The target was the ANTAR domain-containing protein from Streptomyces sp. NP160.

Target sequence: MADLAAEQHRWPVLSAHAKTQDVSSAMCLPLTVAGEHFGSLNLFDAAQGAFDHTSQHAGLLLSMHAAIAAAHLHAVRQLHSALEHRDVIGQAKGILVERHKLHPDQAFGVLSTVSQNSNCKLHEVARELTTTGALLSRR

Starting nanobody, numbered sequentially rather than by an antibody scheme: EVQLVESGGGLVQAGGSLRLSCAASGSIINFVLIGWYRQAPGKQRVVVASIDRNGRAYYSNSVKGRFTISRDNAKNTVYLQMNSLKPEDTAVYYCWLLDFTLPEYWGQGTQVTVSS

Co-folded model of the target and the binder:
């Protein structure tokens, strides 16, 4: 994709936007790691044909590094989300253990049963309990 | 309103067996857990066993392998089969039900005494 205007029939929305932004060439590189797609790296230039074979090779190498960075960021975000969910579930278990003198395994079972019966995510049930003091009920 | 009525307690020799029953009056469609607690003299009431709506059972370590909890949905009844009883199993056994909105319901208790 060295000439964006020449590729307009394939990318009409991108090409139209490029004309209004003084962009005459683009390189679109997928960010893929281990078969997973994390987006694309889009490079734009005002000069037609700015992306020759040497630039395309460098762009490919850059996209590989960008894909790795994007995968790490995604993993960090997933870990933070999982940690927050585990934390709120732990808080909810503690509430149930104290209120009902349950073992932690029973407390988890209570949250799991409510989650299944209400069709709500386990961490959502746990958050409701920690914030309102109640398990999810009707409505 | 749910009322829980226990039966089946009594005196038994060590190594013997008893079967406790808990009949629930009223609707238990909304229950989360139903099960058994026990309270030995001078001690806190502690969980013995419970069963959820899906039939998943929990047992305290002290009774695991000796006690079996079961539920008869048609009769709104929960059973505790207690085998290989030991003197330390001597307690008042309470039927207990936890509802979705977190009210607990308790039975009156039934005495189980295991003599050596």
């Amino acid at each position: 994709m060295a000439d964006l205007a020449a590729e307009q029939h394939r990318w009409p929305v991108l090409s139209a936007h490029a004309k209004t932004q003084d962009v005459s060439s683009a390189m679109c590189l997928p960010l893929t790691v281990a078969g997973e797609h994390f987006g694309s790296l889009n490079l734009f230039d005002a000069a037609q044909g700015a992306f020759d074979h040497t630039s395309q090779h460098a762009g490919l190498l850059l996209s590989m590094h960008a894909a790795i960075a994007a995968a790490h960021l995604h993993a960090v975000r997933q870990l933070h989300s999982a940690l927050e969910h585990r934390d709120v579930i732990g808080q909810a278990k503690g509430i149930l253990v104290e209120r009902h003198k349950l073992h932690p395994d029973q407390a988890f079972g209570v949250l799991s049963t409510v989650s299944q019966n209400s069709n709500c995510k386990l961490h959502e049930v746990a958050r409701e309990l920690t914030t309102t003091g109640a398990l999810l009920s009707r409505r | 309103e749910v009322q829980l009525v226990e039966s089946g307690g009594g005196l038994v020799q060590a190594g013997g067996s008893l079967r406790l029953s808990c009949a629930a009056s009223g609707s238990i469609i909304n229950f989360v857990l139903i099960g058994w607690y026990r309270q030995a003299p001078g001690k806190q009431r502690v969980v013995v066993a419970s069963i959820d709506r899906n039939g998943r059972a929990y047992y305290s370590n002290s009774v695991k392998g000796r006690f079996t909890i079961s539920r008869d949905n048609a009769k709104n009844t929960v059973y505790l089969q207690m085998n290989s009883l030991k003197p330390e199993d001597t307690a008042v056994y309470y039927c207990w039900l936890l509802d979705f909105t977190l009210p607990e319901y308790w039975g009156q208790g039934t005495q189980v005494t295991v003599s050596s």

All structures and binding effects described here were computed, and none was measured.

## Design 1: positions 96 and 101

W96->D with T101->L, both in the binder's CDR3, gave weaker computed binding than the starting nanobody. W96 had rested against target H100 and L102, whereas T101 had made no consistent contact. The variant could not be placed reliably on the target. Replacing a large aromatic ring with a short, charged group probably removed useful packing, although the substitutions were not tested separately.

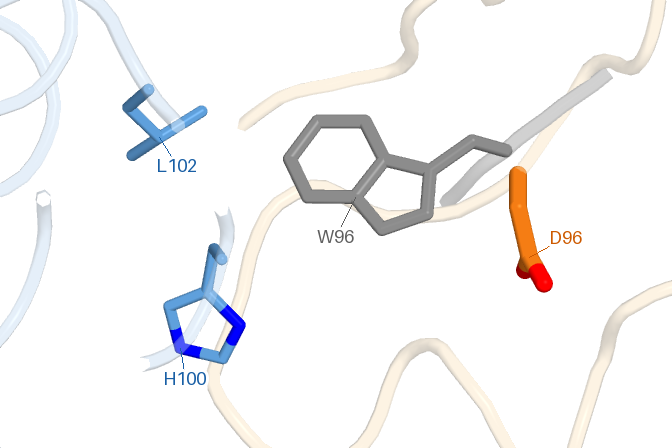
W96->D near target H100 and L102, overlaid on the earlier pose, with the old side chain gray, the new one orange and target residues blue. Only one of the repeated predictions is pictured each time, with dashes for its possible hydrogen bonds; the text follows the consensus of the predictions, so the two can differ.

## Design 2: positions 50 and 52

The CDR2 variant carrying S50->R and D52->R behaved as a poorer binder in the prediction. Binder S50 had hydrogen-bonded to target Q106, and D52 had grazed target T113. No dependable pose emerged, perhaps because the arginines were too long to fit against this helix. The starting nanobody remained the working design.

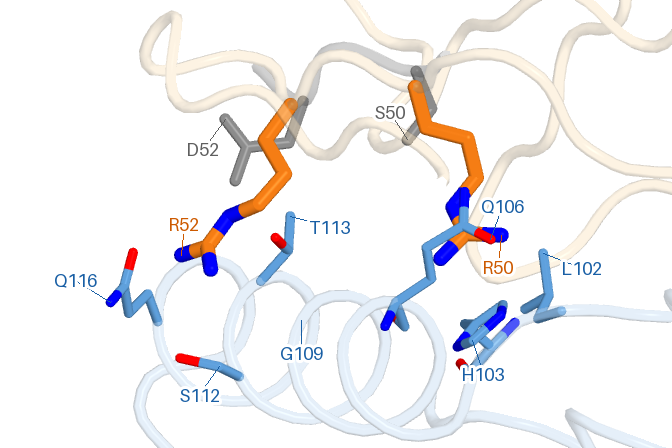
S50->R and D52->R overlaid on the earlier pose, near target Q106, G109 and T113.

## Design 3: position 52

With D52->T alone, predicted binding improved. The binder's threonine settled against target G109, replacing the aspartate's marginal contact with T113. Glycine leaves the helix backbone exposed, and a small, neutral side chain plausibly suited that surface better than a carboxylate. The gain came despite binder W96 losing contact with target H100, and binder L98 with target V110. This became the working design.

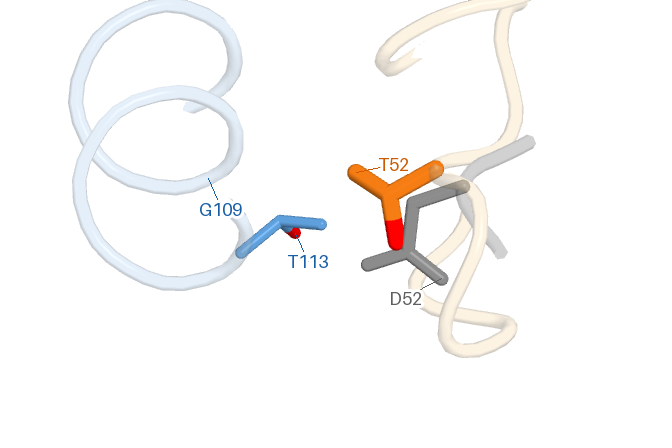
D52->T with target G109 and T113.

## Design 4: position 52

Evaluation of T52->K suggested much poorer binding. The threonine had fitted against target G109, but with lysine the binder's placement became uncertain. A long, charged side chain probably could not occupy that close approach to the helix, and T52 was retained.

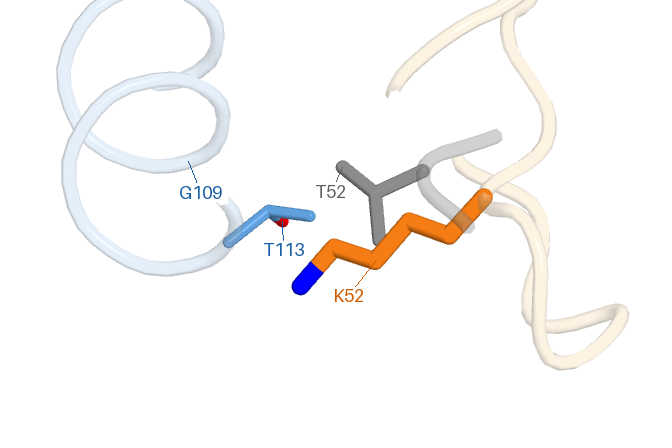
T52->K with target G109 and T113.

## Design 5: positions 54 and 102

Weaker binding was computed for N54->K in CDR2 with L102->H in CDR3. Binder N54 had hydrogen-bonded to target Q116, while binder L102 had lain against target R99, H100 and L135. The variant had no well-defined pose. Losing the amide or putting a polar ring in place of leucine could each have been responsible, and neither substitution was kept.

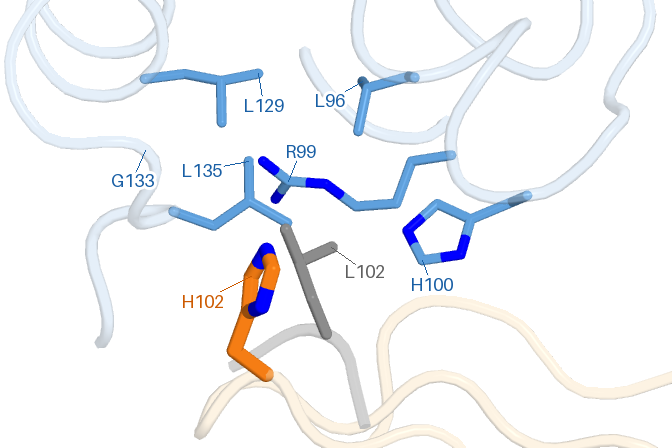
Binder L102->H with target R99, H100 and L135.

## Design 6: positions 33 and 103

The variant combining L33->M in CDR1 and P103->E in CDR3 was modelled as a greatly improved binder. Binder L33 had touched target L102 and V110, whereas methionine lay against Q106 and V110. Its flexible, unbranched chain may have followed the helix more closely. Binder position 103 made no persistent contact as either residue, though removing proline could have altered the loop. Binder R53 also gained a hydrogen bond to target N117. The benefit could not be assigned to either substitution, and both entered the working design.

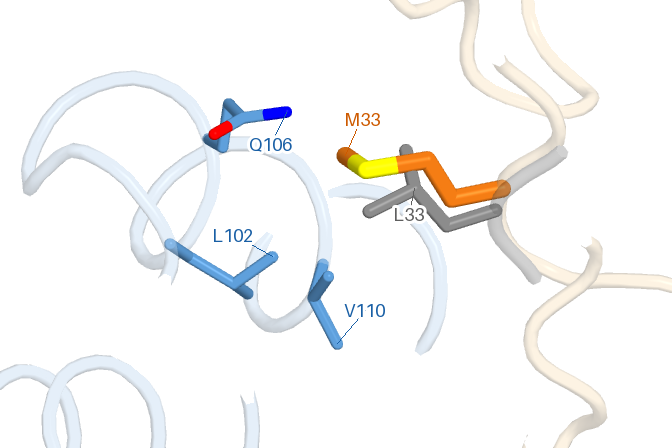
L33->M with target L102, Q106 and V110.

## Design 7: positions 58 and 104

With Y58->K in CDR2 and E104->T in CDR3, predicted binding deteriorated sharply. The binder's Y58 ring had covered target H103, D105 and Q106, and E104 had both packed against and hydrogen-bonded to target H100. No reliable arrangement was found for the variant. Lysine lacks a flat face and threonine lacks glutamate's reach, so either loss may have mattered. The pair was discarded.

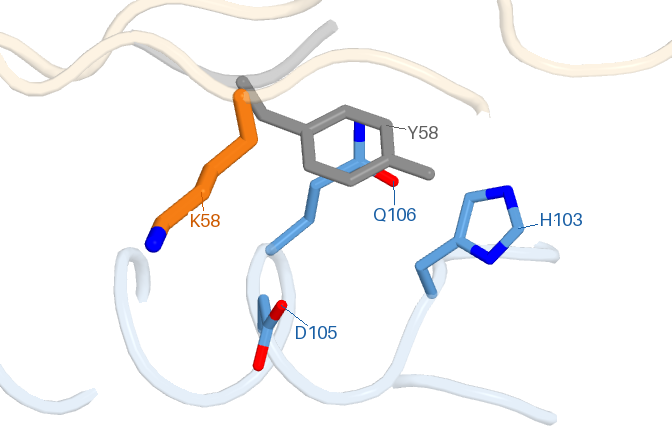
Y58->K with target H103, D105 and Q106.

## Design 8: position 98

Modelling L98->D in CDR3 suggested far poorer binding. The binder's leucine had leaned on target H100, and the aspartate variant could not be positioned with confidence. This single substitution implied a need for nonpolar packing here, probably because a carboxylate is costly to shield from water. L98 stayed.

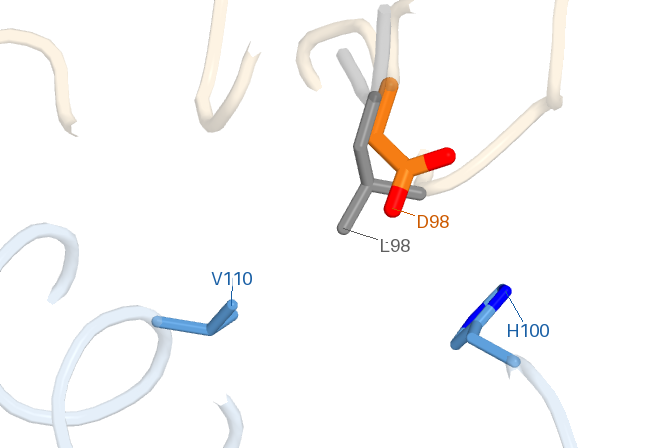
L98->D overlaid on the earlier pose, near target H100 and V110.

## Design 9: positions 53 and 104

R53->L in CDR2 with E104->R gave weaker computed binding. Binder R53 had packed against and hydrogen-bonded to target N117, but leucine only brushed T113 and N117. Binder R104 still lay against target H100, although its hydrogen bond now went to the backbone. The hydrogen bond from binder framework residue Y37 shifted from the backbone of target H100 to that of K101. A positive charge may have been unwelcome near target R99 and K101, but the lost N117 bond could also have contributed. The working design was unchanged.

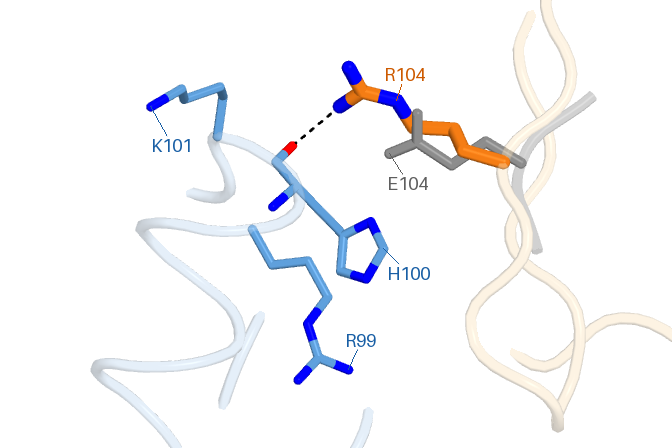
E104->R with target R99, H100 and K101.

## Design 10: positions 34 and 58

The variant with I34->V in CDR1 and Y58->F was predicted to bind about as well as the working design. Binder position 34 had no stable target contact before or after. F58 covered target H103, D105 and Q106 as tyrosine had, suggesting that the hydroxyl was dispensable. Binder Y37 lost its hydrogen bond to the backbone of target H100. The pair was not adopted.

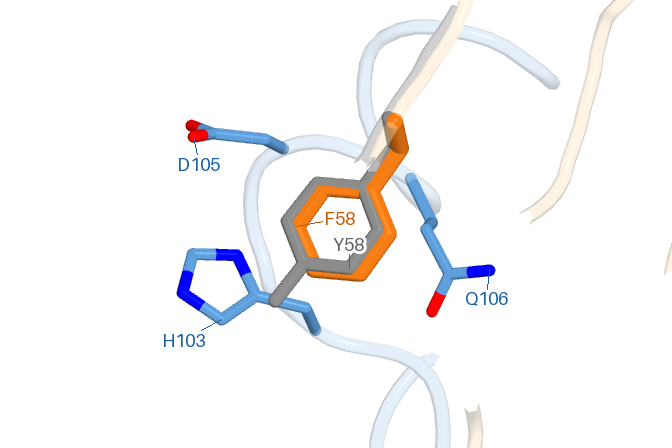
Y58->F with target H103, D105 and Q106.

## Design 11: positions 58 and 99

When Y58->F was paired with D99->T in CDR3, predicted binding improved. The ring kept its contacts, and binder position 99 engaged the target as neither residue. Binder N54 gained a hydrogen bond to target N117, while binder R53 lost its bond and packing there. Binder L102 picked up contact with target H100, and the Y37 hydrogen bond disappeared. Comparison with design 10 hinted at an indirect effect of D99->T on the loop, but that substitution was never tested alone. Both were carried into the working design.

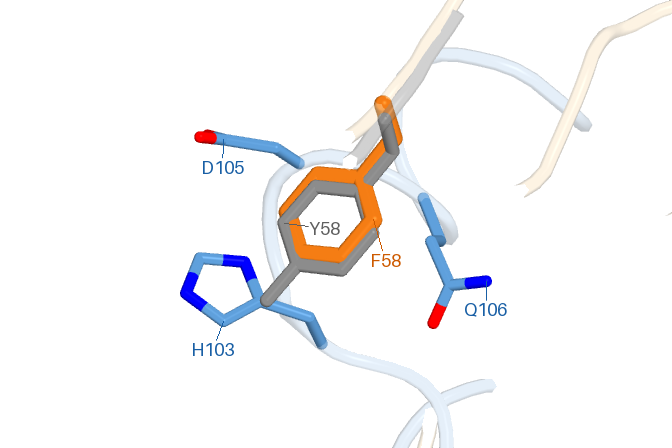
Y58->F shown against target H103, D105 and Q106.

## Design 12: positions 53 and 104

Calculations for R53->N with E104->Y suggested much poorer binding. Binder position 53 only skimmed target T113 and N117, both before and after. Y104, however, lost the glutamate's hydrogen bond and hardly reached target H100, and binder N54 lost its bond to target N117. These losses offered a plausible explanation without isolating either substitution. Neither was retained.

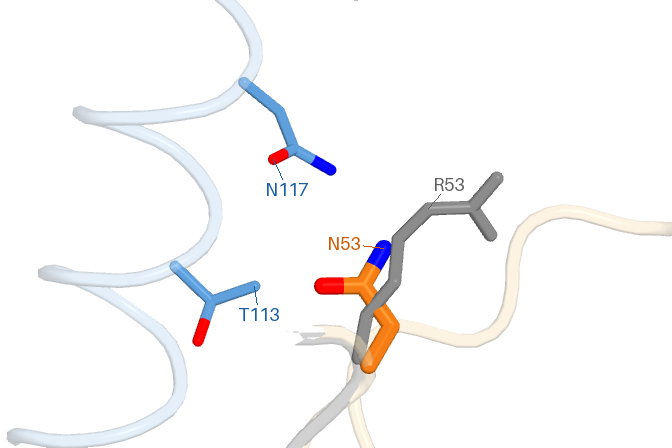
R53->N with target T113 and N117.

## Design 13: positions 58 and 102

Computed binding was weaker for F58->Y with L102->F in the binder. Position 58 kept its contacts. Binder L102 had nestled against target L96, H100 and L135, and phenylalanine extended this to L129 and A134, while binder N54 lost its hydrogen bond to target N117. The broader contact brought no net benefit, possibly because the larger ring shifted the binder. The working design stood.

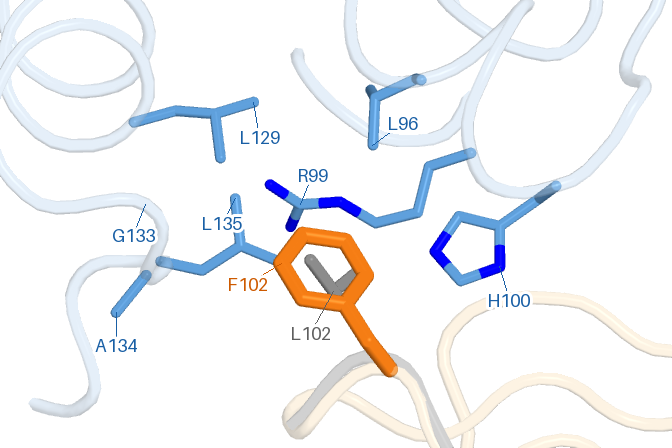
Binder L102->F with target L96, H100, L129, A134 and L135.

## Design 14: positions 58 and 102

The variant carrying F58->Y and L102->I behaved as a severely compromised binder in the model. Isoleucine kept contact with target H100 and L135 but no longer reached L96, and Y58 lost contact with target D105. Binder Y37 regained its bond to the backbone of target H100, and binder L98 its contact with target V110, without compensating. Because design 13 also carried Y58, isoleucine appeared less suitable than phenylalanine, perhaps because it branches close to the backbone. The pair was rejected.

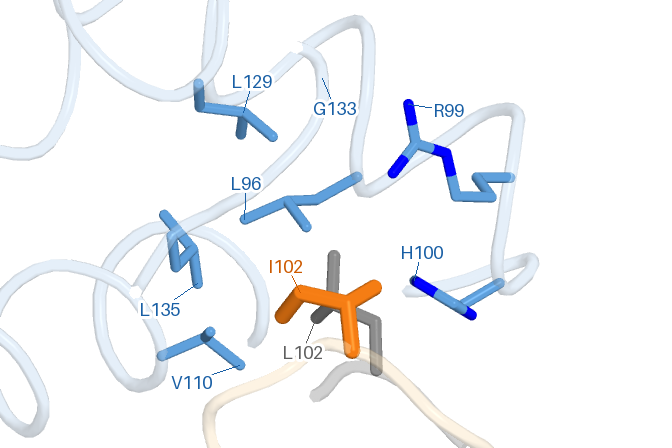
Binder L102->I with target L96, H100 and L135.

## Design 15: positions 52 and 100

With T52->S and the CDR3 substitution F100->L, predicted binding fell steeply. Binder S52 lost the contact with target G109 and only grazed T113. Binder L100 kept the phenylalanine's contact with target V114 but not with N117. Elsewhere, binder N54 lost its bond to target N117 and binder R56 its packing on target F108, while binder R53 and L98 gained contacts with target T113 and V110, respectively. Both smaller side chains probably filled their sites less well, and neither was kept.

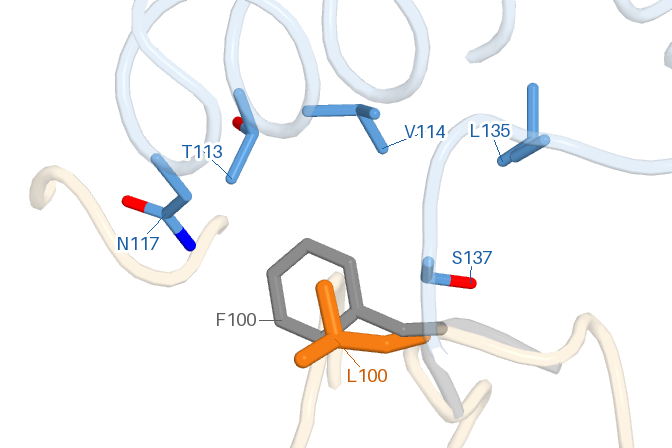
F100->L with target T113, V114 and N117.

## The best design and the target's preferences

Design 11 was the best overall, carrying L33->M, D52->T, Y58->F, D99->T and P103->E. It was predicted to bind far better than the starting nanobody, with moderate confidence in its interface.

Final sequence: EVQLVESGGGLVQAGGSLRLSCAASGSIINFVMIGWYRQAPGKQRVVVASITRNGRAFYSNSVKGRFTISRDNAKNTVYLQMNSLKPEDTAVYYCWLLTFTLEEYWGQGTQVTVSS

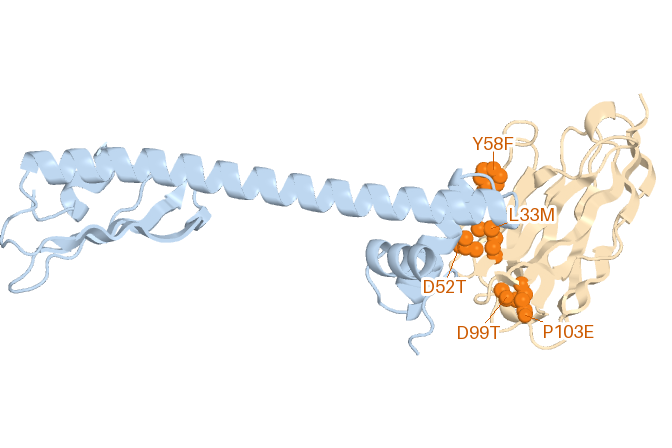
The final complex, with the target pale blue, the binder pale orange and side chains that differ from the start shown as orange spheres.

Along the target helix from D105 to N117, the predictions favored a compact binder T52 against G109, nonpolar V32 and M33 against V110, and aromatic residues at binder 58 over H103, D105 and Q106 and at binder 100 over V114 and N117. Small polar side chains supplied hydrogen bonds, from binder S50 to target Q106 and from binder N54 to target Q116 and N117.

Around target H100, they favored binder L98 for packing and E104 for hydrogen bonding, with binder W96 against target L102 and binder L102 against target L96 and L135. The best design also had T99 and E103, which made no lasting target contact.

The clearest choices to avoid were lysine at binder 52 and aspartate at binder 98, each tested alone. Evidence from paired substitutions also argued against charges at binder 50, 54, 58 and 96, smaller side chains at 52 and 100, and replacing binder L102 or E104.